Engineer: The target is a YHS domain-containing protein from Alphaproteobacteria, and the binder is an 89-residue minibinder.
Target sequence: MISVLSALVWLSLAAPHAAEAATTERVVMNRFTGLAIEGFDPVAYFVDQSPERGLPDYEASQAGAVWRFRNEGNRASFVAHPEIYGPQFGGYDPIDLARGVTVAGNPRFWLISGQRLYLFSRDDNRDAFAADPERGQREAKSHWPAAEQDLAQ
Starting binder sequence: DLREFVRRVKAVLAKYGIDAWRAERDDGTAYLVVRFRDASGRWQAVPPFAISEDGDPPDENQLAAAGADDETVERAADAVVAFVERWRR

Predicted starting complex, target first:
Amino acid sequence: MISVLSALVWLSLAAPHAAEAATTERVVMNRFTGLAIEGFDPVAYFVDQSPERGLPDYEASQAGAVWRFRNEGNRASFVAHPEIYGPQFGGYDPIDLARGVTVAGNPRFWLISGQRLYLFSRDDNRDAFAADPERGQREAKSHWPAAEQDLAQ
Amino acid sequence: DLREFVRRVKAVLAKYGIDAWRAERDDGTAYLVVRFRDASGRWQAVPPFAISEDGDPPDENQLAAAGADDETVERAADAVVAFVERWRR
């Protein structure tokens, strides 16, 4: 079927054509294992609406990090569309990022806004972002290119 | 428009116990996010796929022109149901 063939083809499309991805730290990850966002499943935030840990049996490499998933469906979905499911700003807290500081998001403090996942270092940052998500996204986005460059070092 | 197309497809899918919603890629292309409850009672995502005559969705301009007629909506919904059934086993 077309969907199955599309899933097989997307593996080559998920290859890091992120020429900007010269770094292993553009995604919040354990620096020794490369495990992204403490092994929480980024797709589960969308389909379970809760932070859920992934399993070692379901992994994928993306953007220099290893991601874990609860099941094959979530793994295949992420690899097909990492931009849809992956946390914005590599999983760094957008409120801190708007201040020019890169602070790792805690997978337990999350928000889906505008069909995108955001992780926060603290609950009050999530609440501040939720109060005006468009402004928070715009301000974080304006700082992200410089932060990415610094993280690449 | 694409939001109306997805809304109508979602309404048909609900009759089969499947949940779905619209998502957009950064390049502006839209995809149908699909989830189903597996045998263990947990949600599982189904990878996004194209919906057309062979399962690909029409683009936004085609939807605007066609008005997302009922036949196109039915075929899109049927393709999603068929894919979910195969994913379930």

Analyst: All structures here are computed models, and every change in binding is a model's prediction, not a laboratory observation.

Engineer: The starting binder is the first parent. For my report, what is the expected effect on binding of three swaps together: E to L at position 24, D to M at position 56 and R to A at position 86?

Analyst: Expected to diminish binding, so the parent stays. In the parent, E24 sits on the binder's first strand and its backbone hydrogen-bonds to the target's R116. D56, in a loop, and R86, on the second helix, have no steady contact with the target. With all three swaps, the model no longer settles on a reliable pose. Leucine removes a negative charge near the positive R116, which may contribute, but the three effects can't be separated.

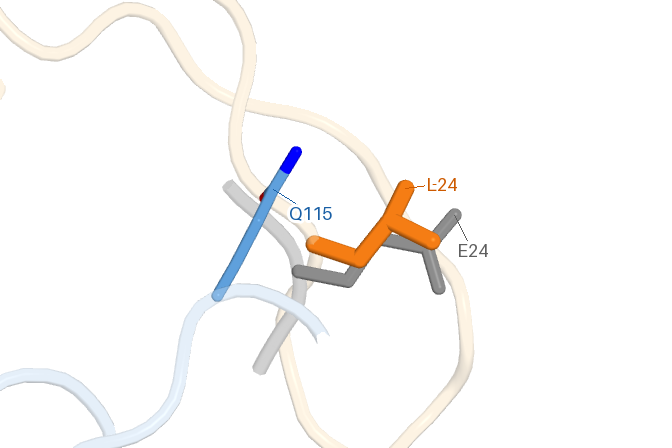
E to L at position 24, with the target's Q115 drawn; the old side chain is gray, the new one orange and the target's residue blue. Here and below, any dashes link polar atoms that lie close in one sampled model; some don't hold up in repeat predictions, and the text doesn't count them.

Engineer: Tighter or looser binding after R to W at position 25 and P to L at position 48?

Analyst: Looser, by a large predicted margin; the parent is kept. R25, on the first strand, lies against the target's H81 and I84, while P48, in a loop, lies against A80 and H81. Neither replacement has a dependable placement in the model. Tryptophan is bulky and lacks arginine's positive charge, so it is probably a poor stand-in at 25, though the leucine at 48 may share the blame.

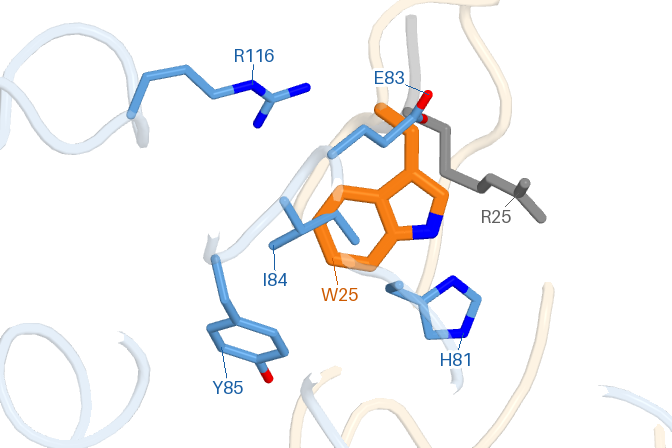
R to W at position 25, laid onto the parent's pose, with the target's H81, E83, I84, Y85 and R116.

Engineer: Is the binder improved by E to Q at position 24, R to Q at position 42 and Q to L at position 44?

Analyst: It appears not; predicted binding worsens greatly, and the parent remains. E24 offers its backbone to the target's R116. R42, on the third strand, packs against R70 despite their matching charges. Nearby, Q44 touches N71 and G73, and its side chain hydrogen-bonds to G73's backbone. The modelled interface becomes unreliable with the three swaps. Leucine's side chain can't hydrogen-bond, a likely cost at 44. Easing the charge clash at 42 doesn't rescue the set.

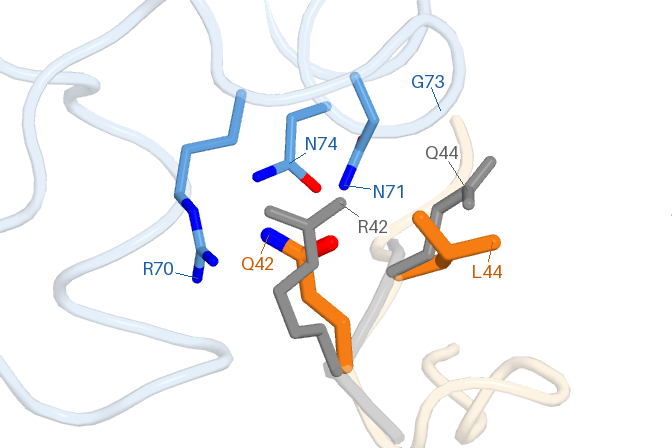
Q to L at position 44 and R to Q at position 42, laid onto the parent's pose, with the target's R70, N71, G73 and N74.

Engineer: Will E to P at position 53 and F to M at position 83 let the binder engage the target more strongly?

Analyst: Yes, much more strongly, according to the prediction, and this design becomes the new parent. Yet neither position, one in a loop and the other on the second helix, steadily touches the target before or after. The differences appear elsewhere: V33 now packs on the target's Y85, V46's backbone hydrogen-bonds to S77, and P47 reaches S77. In exchange, R25 loses H81 and W43 loses D48. Proline is rigid and may steady its loop, but the contacts don't show why the gain is so large, or which swap brings it.

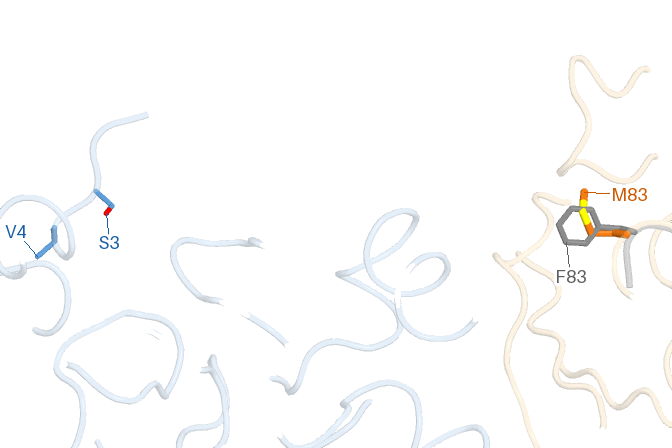
F to M at position 83, with the target's S3 and V4.

Engineer: On that new parent, what is the expected effect of D to N at position 26 and Q to K at position 44?

Analyst: Expected to diminish binding severely, so the parent holds. D26, in the loop after the first strand, forms a salt bridge with the target's R116. Its backbone also hydrogen-bonds to E83, although the two acids sit close together. Q44 still holds G73's backbone through its side chain and packs on N71. The model finds no trustworthy arrangement for the pair of swaps. Asparagine is uncharged and can't keep the salt bridge, a plausible part of the loss; lysine's share is unknown.

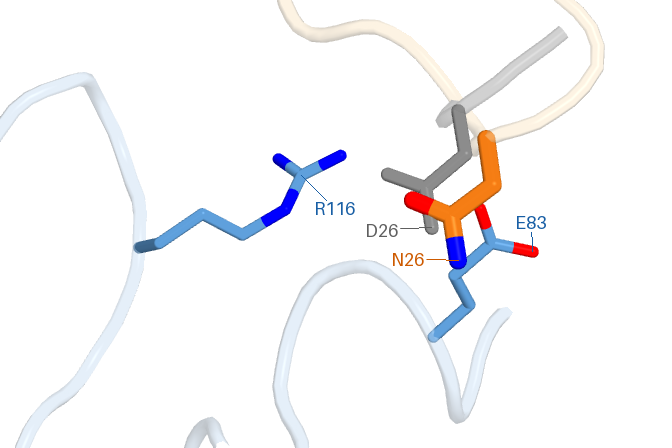
D to N at position 26, with the target's E83 and R116.

Engineer: Tighter or looser after A to H at position 23, R to L at position 35 and R to D at position 42?

Analyst: Much looser, as predicted, and the parent is unchanged. A23, on the first strand, packs on the target's I84. R35, on the second, uses its side chain to hydrogen-bond to V47's backbone. R42 pairs with the target's E52 while sitting near the like-charged R70. None of these contacts can be relied on in the new model. Aspartate reverses the charge at 42 and would repel E52, one likely penalty among three possible ones.

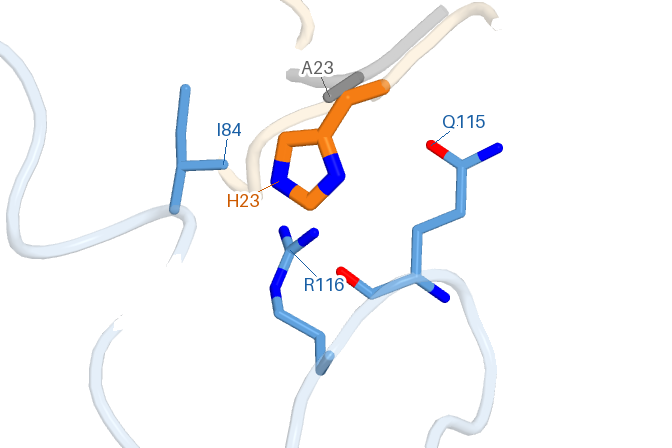
A to H at position 23, with the target's I84, Q115 and R116.

Engineer: Is the parent improved by V to L at positions 12 and 46, plus G to A at position 67?

Analyst: It appears not; binding is predicted to worsen, and the parent stays. Positions 12 and 67 have no steady target contact in either design. At 46, the loop's backbone hydrogen bond to the target's S77 is lost, leaving the leucine only just within reach. The whole pose shifts: P47 and P48 let go of S77, and V33 lets go of Y85, while R25 gains I84. Weaker contact around S77 fits the decline, but the contacts don't reveal which swap moves the binder.

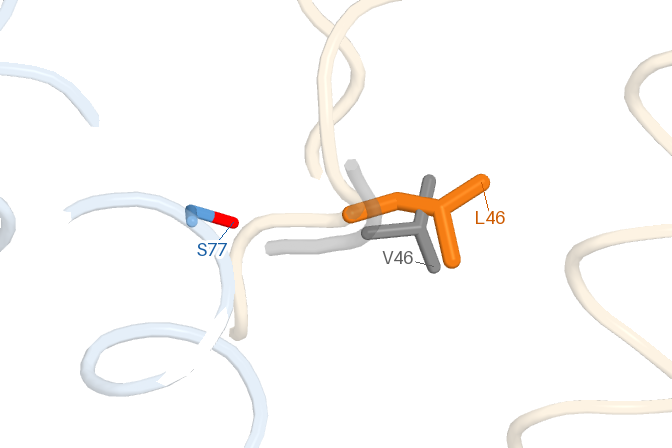
V to L at position 46, with the old binder laid onto the new pose and the target's S77 drawn.

Engineer: Will R to L at position 22, A to I at position 50 and G to E at position 55 let the binder engage the target more strongly?

Analyst: Yes, more strongly, the model predicts, and this becomes the parent. On the first strand, position 22 gives up its backbone hydrogen bond to the target's Q115. On the fourth, I50 packs on H81, which A50 didn't reach. E55, in a loop, touches nothing steadily, as G55 did. R25 trades its salt bridge with E83 for side-chain hydrogen bonds to the backbones of E83, I84 and Q115, and D26 loses its backbone bond to E83. Isoleucine's larger greasy surface probably helps at 50, though the swaps aren't separated.

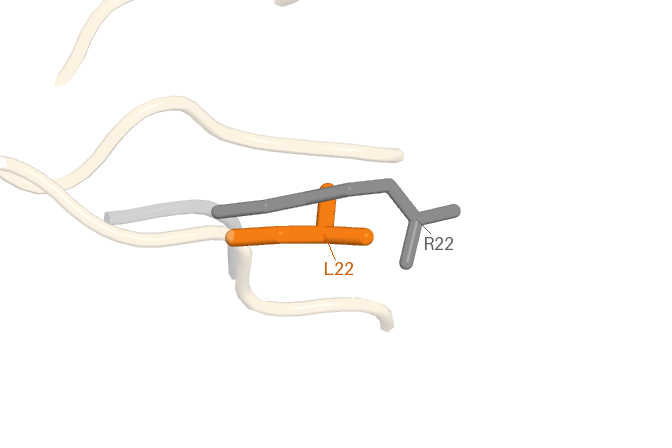
R to L at position 22, where no target residue is close enough to be drawn.

Engineer: With that parent, what should I report for L to M at position 22, Y to N at position 31 and A to N at position 45?

Analyst: A large expected loss of binding; the parent is retained. L22 is only at the edge of contact with the target's Q115. Y31, on the second strand, packs on H81, E83 and I84 and hydrogen-bonds to E83. A45, on the third, packs on N74 and bonds to it through its backbone. The model can't place the new trio with any certainty. Asparagine lacks tyrosine's broad aromatic ring, a probable loss at 31, but the change at 45 could matter as much.

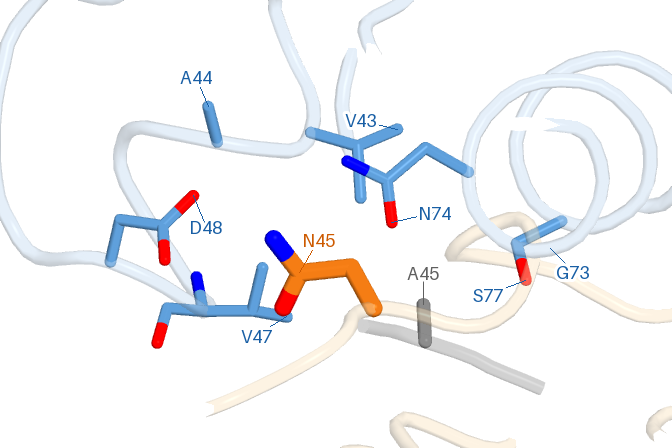
A to N at position 45, laid onto the parent's pose, with the target's V43, A44, V47, D48, G73, N74 and S77.

Engineer: Tighter or looser after A to K at position 23, E to H at position 24 and R to V at position 25?

Analyst: Far looser, by the prediction, so the parent stands. These are three neighbors on the first strand. A23 now packs on the target's Q115, E24's backbone bonds to R116, and R25's side chain bonds to the backbones of E83, I84 and Q115. The rebuilt strand has no well-defined position in the model. Valine's side chain can't form hydrogen bonds, so R25's network would go, which is likely costly. Lysine and histidine cloud the comparison.

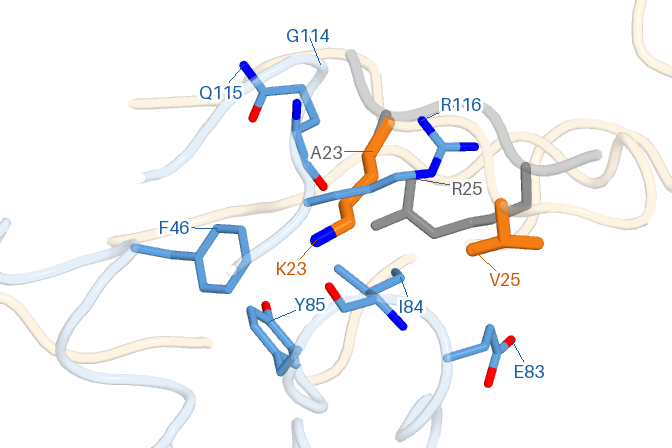
R to V at position 25 and A to K at position 23, laid onto the parent's pose, with the target's F46, E83, I84, Y85, G114, Q115 and R116.

Engineer: Is the binder improved by A to L at position 45 and I to T at position 50?

Analyst: It appears not; a heavy loss is predicted, and the parent remains. A45 packs on the target's N74 and holds it by a backbone hydrogen bond, while I50 packs on H81. Neither contact survives in a form the model supports. Leucine is larger than alanine and may crowd the spot beside N74. Threonine is less greasy than isoleucine, so position 50 could also contribute.

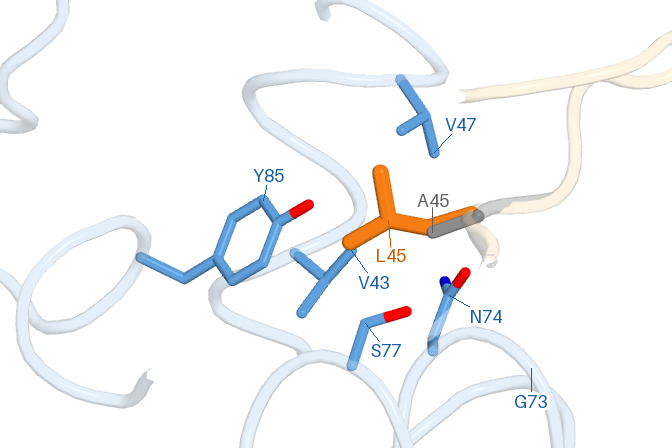
A to L at position 45, laid onto the parent's pose, with the target's V43, V47, G73, N74, S77 and Y85.

Engineer: Will A to M at position 45 and V to A at position 46 let it engage more strongly?

Analyst: No, far less strongly, on the model's prediction; the parent is kept. These neighbors both bond to the target through their backbones, A45 to N74 and V46 to S77. With both changed, the model gives no firm account of either contact. Methionine is again bulkier than alanine, so crowding is a reasonable suspicion, but the smaller residue at 46 isn't tested alone.

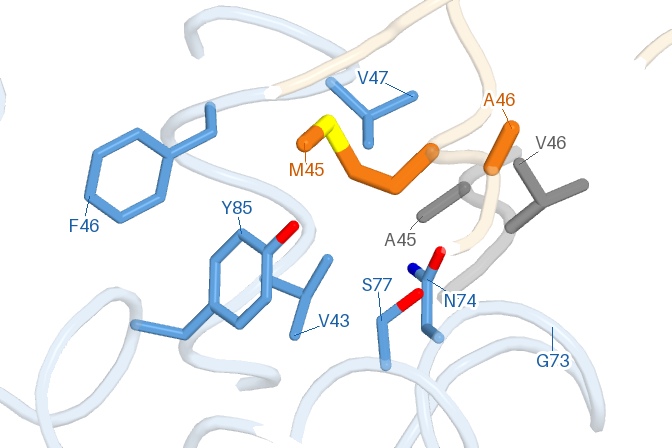
A to M at position 45 and V to A at position 46, with the target's V43, F46, V47, G73, N74, S77 and Y85.

Engineer: What is the expected effect of R to K at position 25 and A to W at position 45?

Analyst: Expected to diminish binding strongly, leaving the parent in place. R25 bonds to the backbones of the target's E83, I84 and Q115 and packs on R116, despite the like charges. A45 keeps its place against N74. The modelled pose becomes untrustworthy with both swaps. Lysine retains the positive charge, so charge alone doesn't save this design. Tryptophan is much larger than alanine and may not fit at 45, but either swap could be responsible.

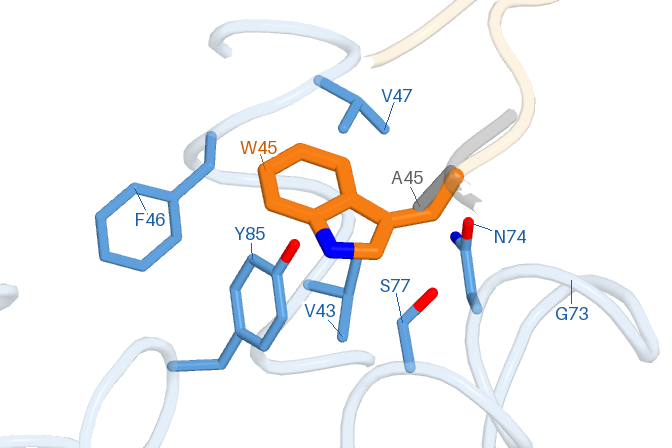
A to W at position 45, laid onto the parent's pose, with the target's V43, F46, V47, G73, N74, S77 and Y85.

Engineer: Tighter or looser after V to L at position 46 and W to S at position 87?

Analyst: Neither, really: predicted binding is about the same, and the parent isn't replaced. L46 keeps the backbone hydrogen bond to the target's S77. W87, on the second helix, packs on E72, G73 and A76, while the small serine touches nothing steadily. Losing that aromatic contact would usually look costly, yet no net cost appears. The contacts don't say whether W87 contributes little or the leucine compensates.

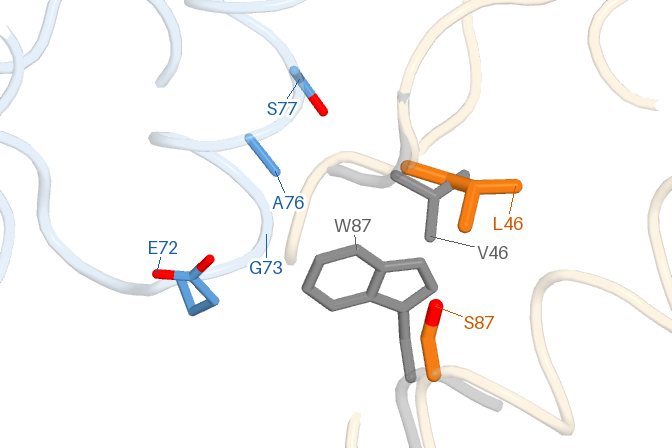
W to S at position 87 and V to L at position 46, with the target's E72, G73, A76 and S77.

Engineer: Is the parent improved by Y to W at position 31, A to H at position 45 and V to A at position 46?

Analyst: It appears not; predicted binding falls sharply, and the parent stays. Y31 packs on the target's H81, E83 and I84 and hydrogen-bonds to E83; A45 and V46 hold N74 and S77 through their backbones. The model can't fix a convincing pose for the new combination. Tryptophan keeps an aromatic ring but lacks tyrosine's hydroxyl, a possible loss beside E83. Histidine at 45 is also larger than alanine, so the cause stays open.

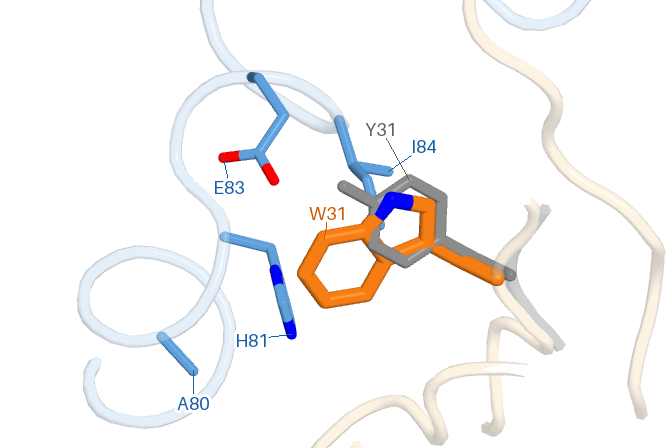
Y to W at position 31, laid onto the parent's pose, with the target's A80, H81, E83 and I84.

Engineer: Which design is best overall?

Analyst: The one with L22, I50 and E55 added to P53 and M83. It is predicted to bind far better than the starting binder.
Final binder sequence: DLREFVRRVKAVLAKYGIDAWLAERDDGTAYLVVRFRDASGRWQAVPPFIISPDEDPPDENQLAAAGADDETVERAADAVVAMVERWRR

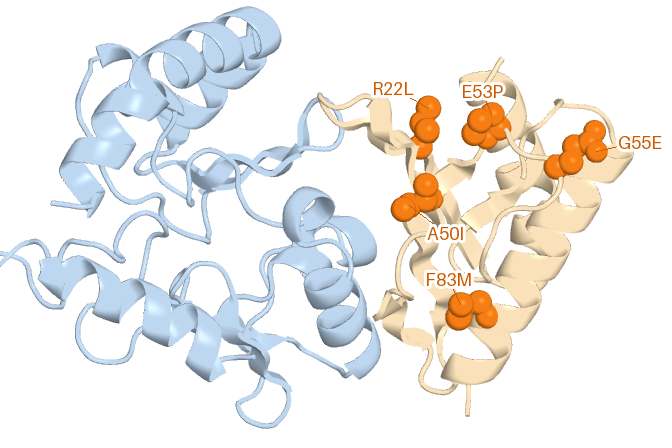
The whole final complex, target pale blue and binder pale orange, with side chains that differ from the start shown as orange spheres.

Engineer: What does this target want from a binder?

Analyst: The predictions favor a strand edge that keeps its backbone bonds: position 24 to the target's R116, 45 to N74 and 46 to S77. Keep 45 small. Asparagine, leucine, methionine, tryptophan and histidine there all appear in much weaker designs, though always alongside other swaps. Position 46 tolerates leucine in one pairing.

Around the target's E83 and R116, the predictions favor arginine at 25, an acid at 26 and tyrosine at 31. Lysine at 25 and tryptophan at 31 each keep part of the original chemistry, yet neither design holds up. At 35 and 44, side chains that can hydrogen-bond to the target's backbone look useful, and a greasy residue at 50 suits H81. Avoid an acid at 42, near the target's E52. All of these lessons come from combined swaps, so they are leads, not proofs.

Finally, don't judge a position by contact alone. W87 touches the target, yet a design without it is predicted to bind about as well. Positions 53 and 83 don't touch it, yet changing them together brings a large predicted gain.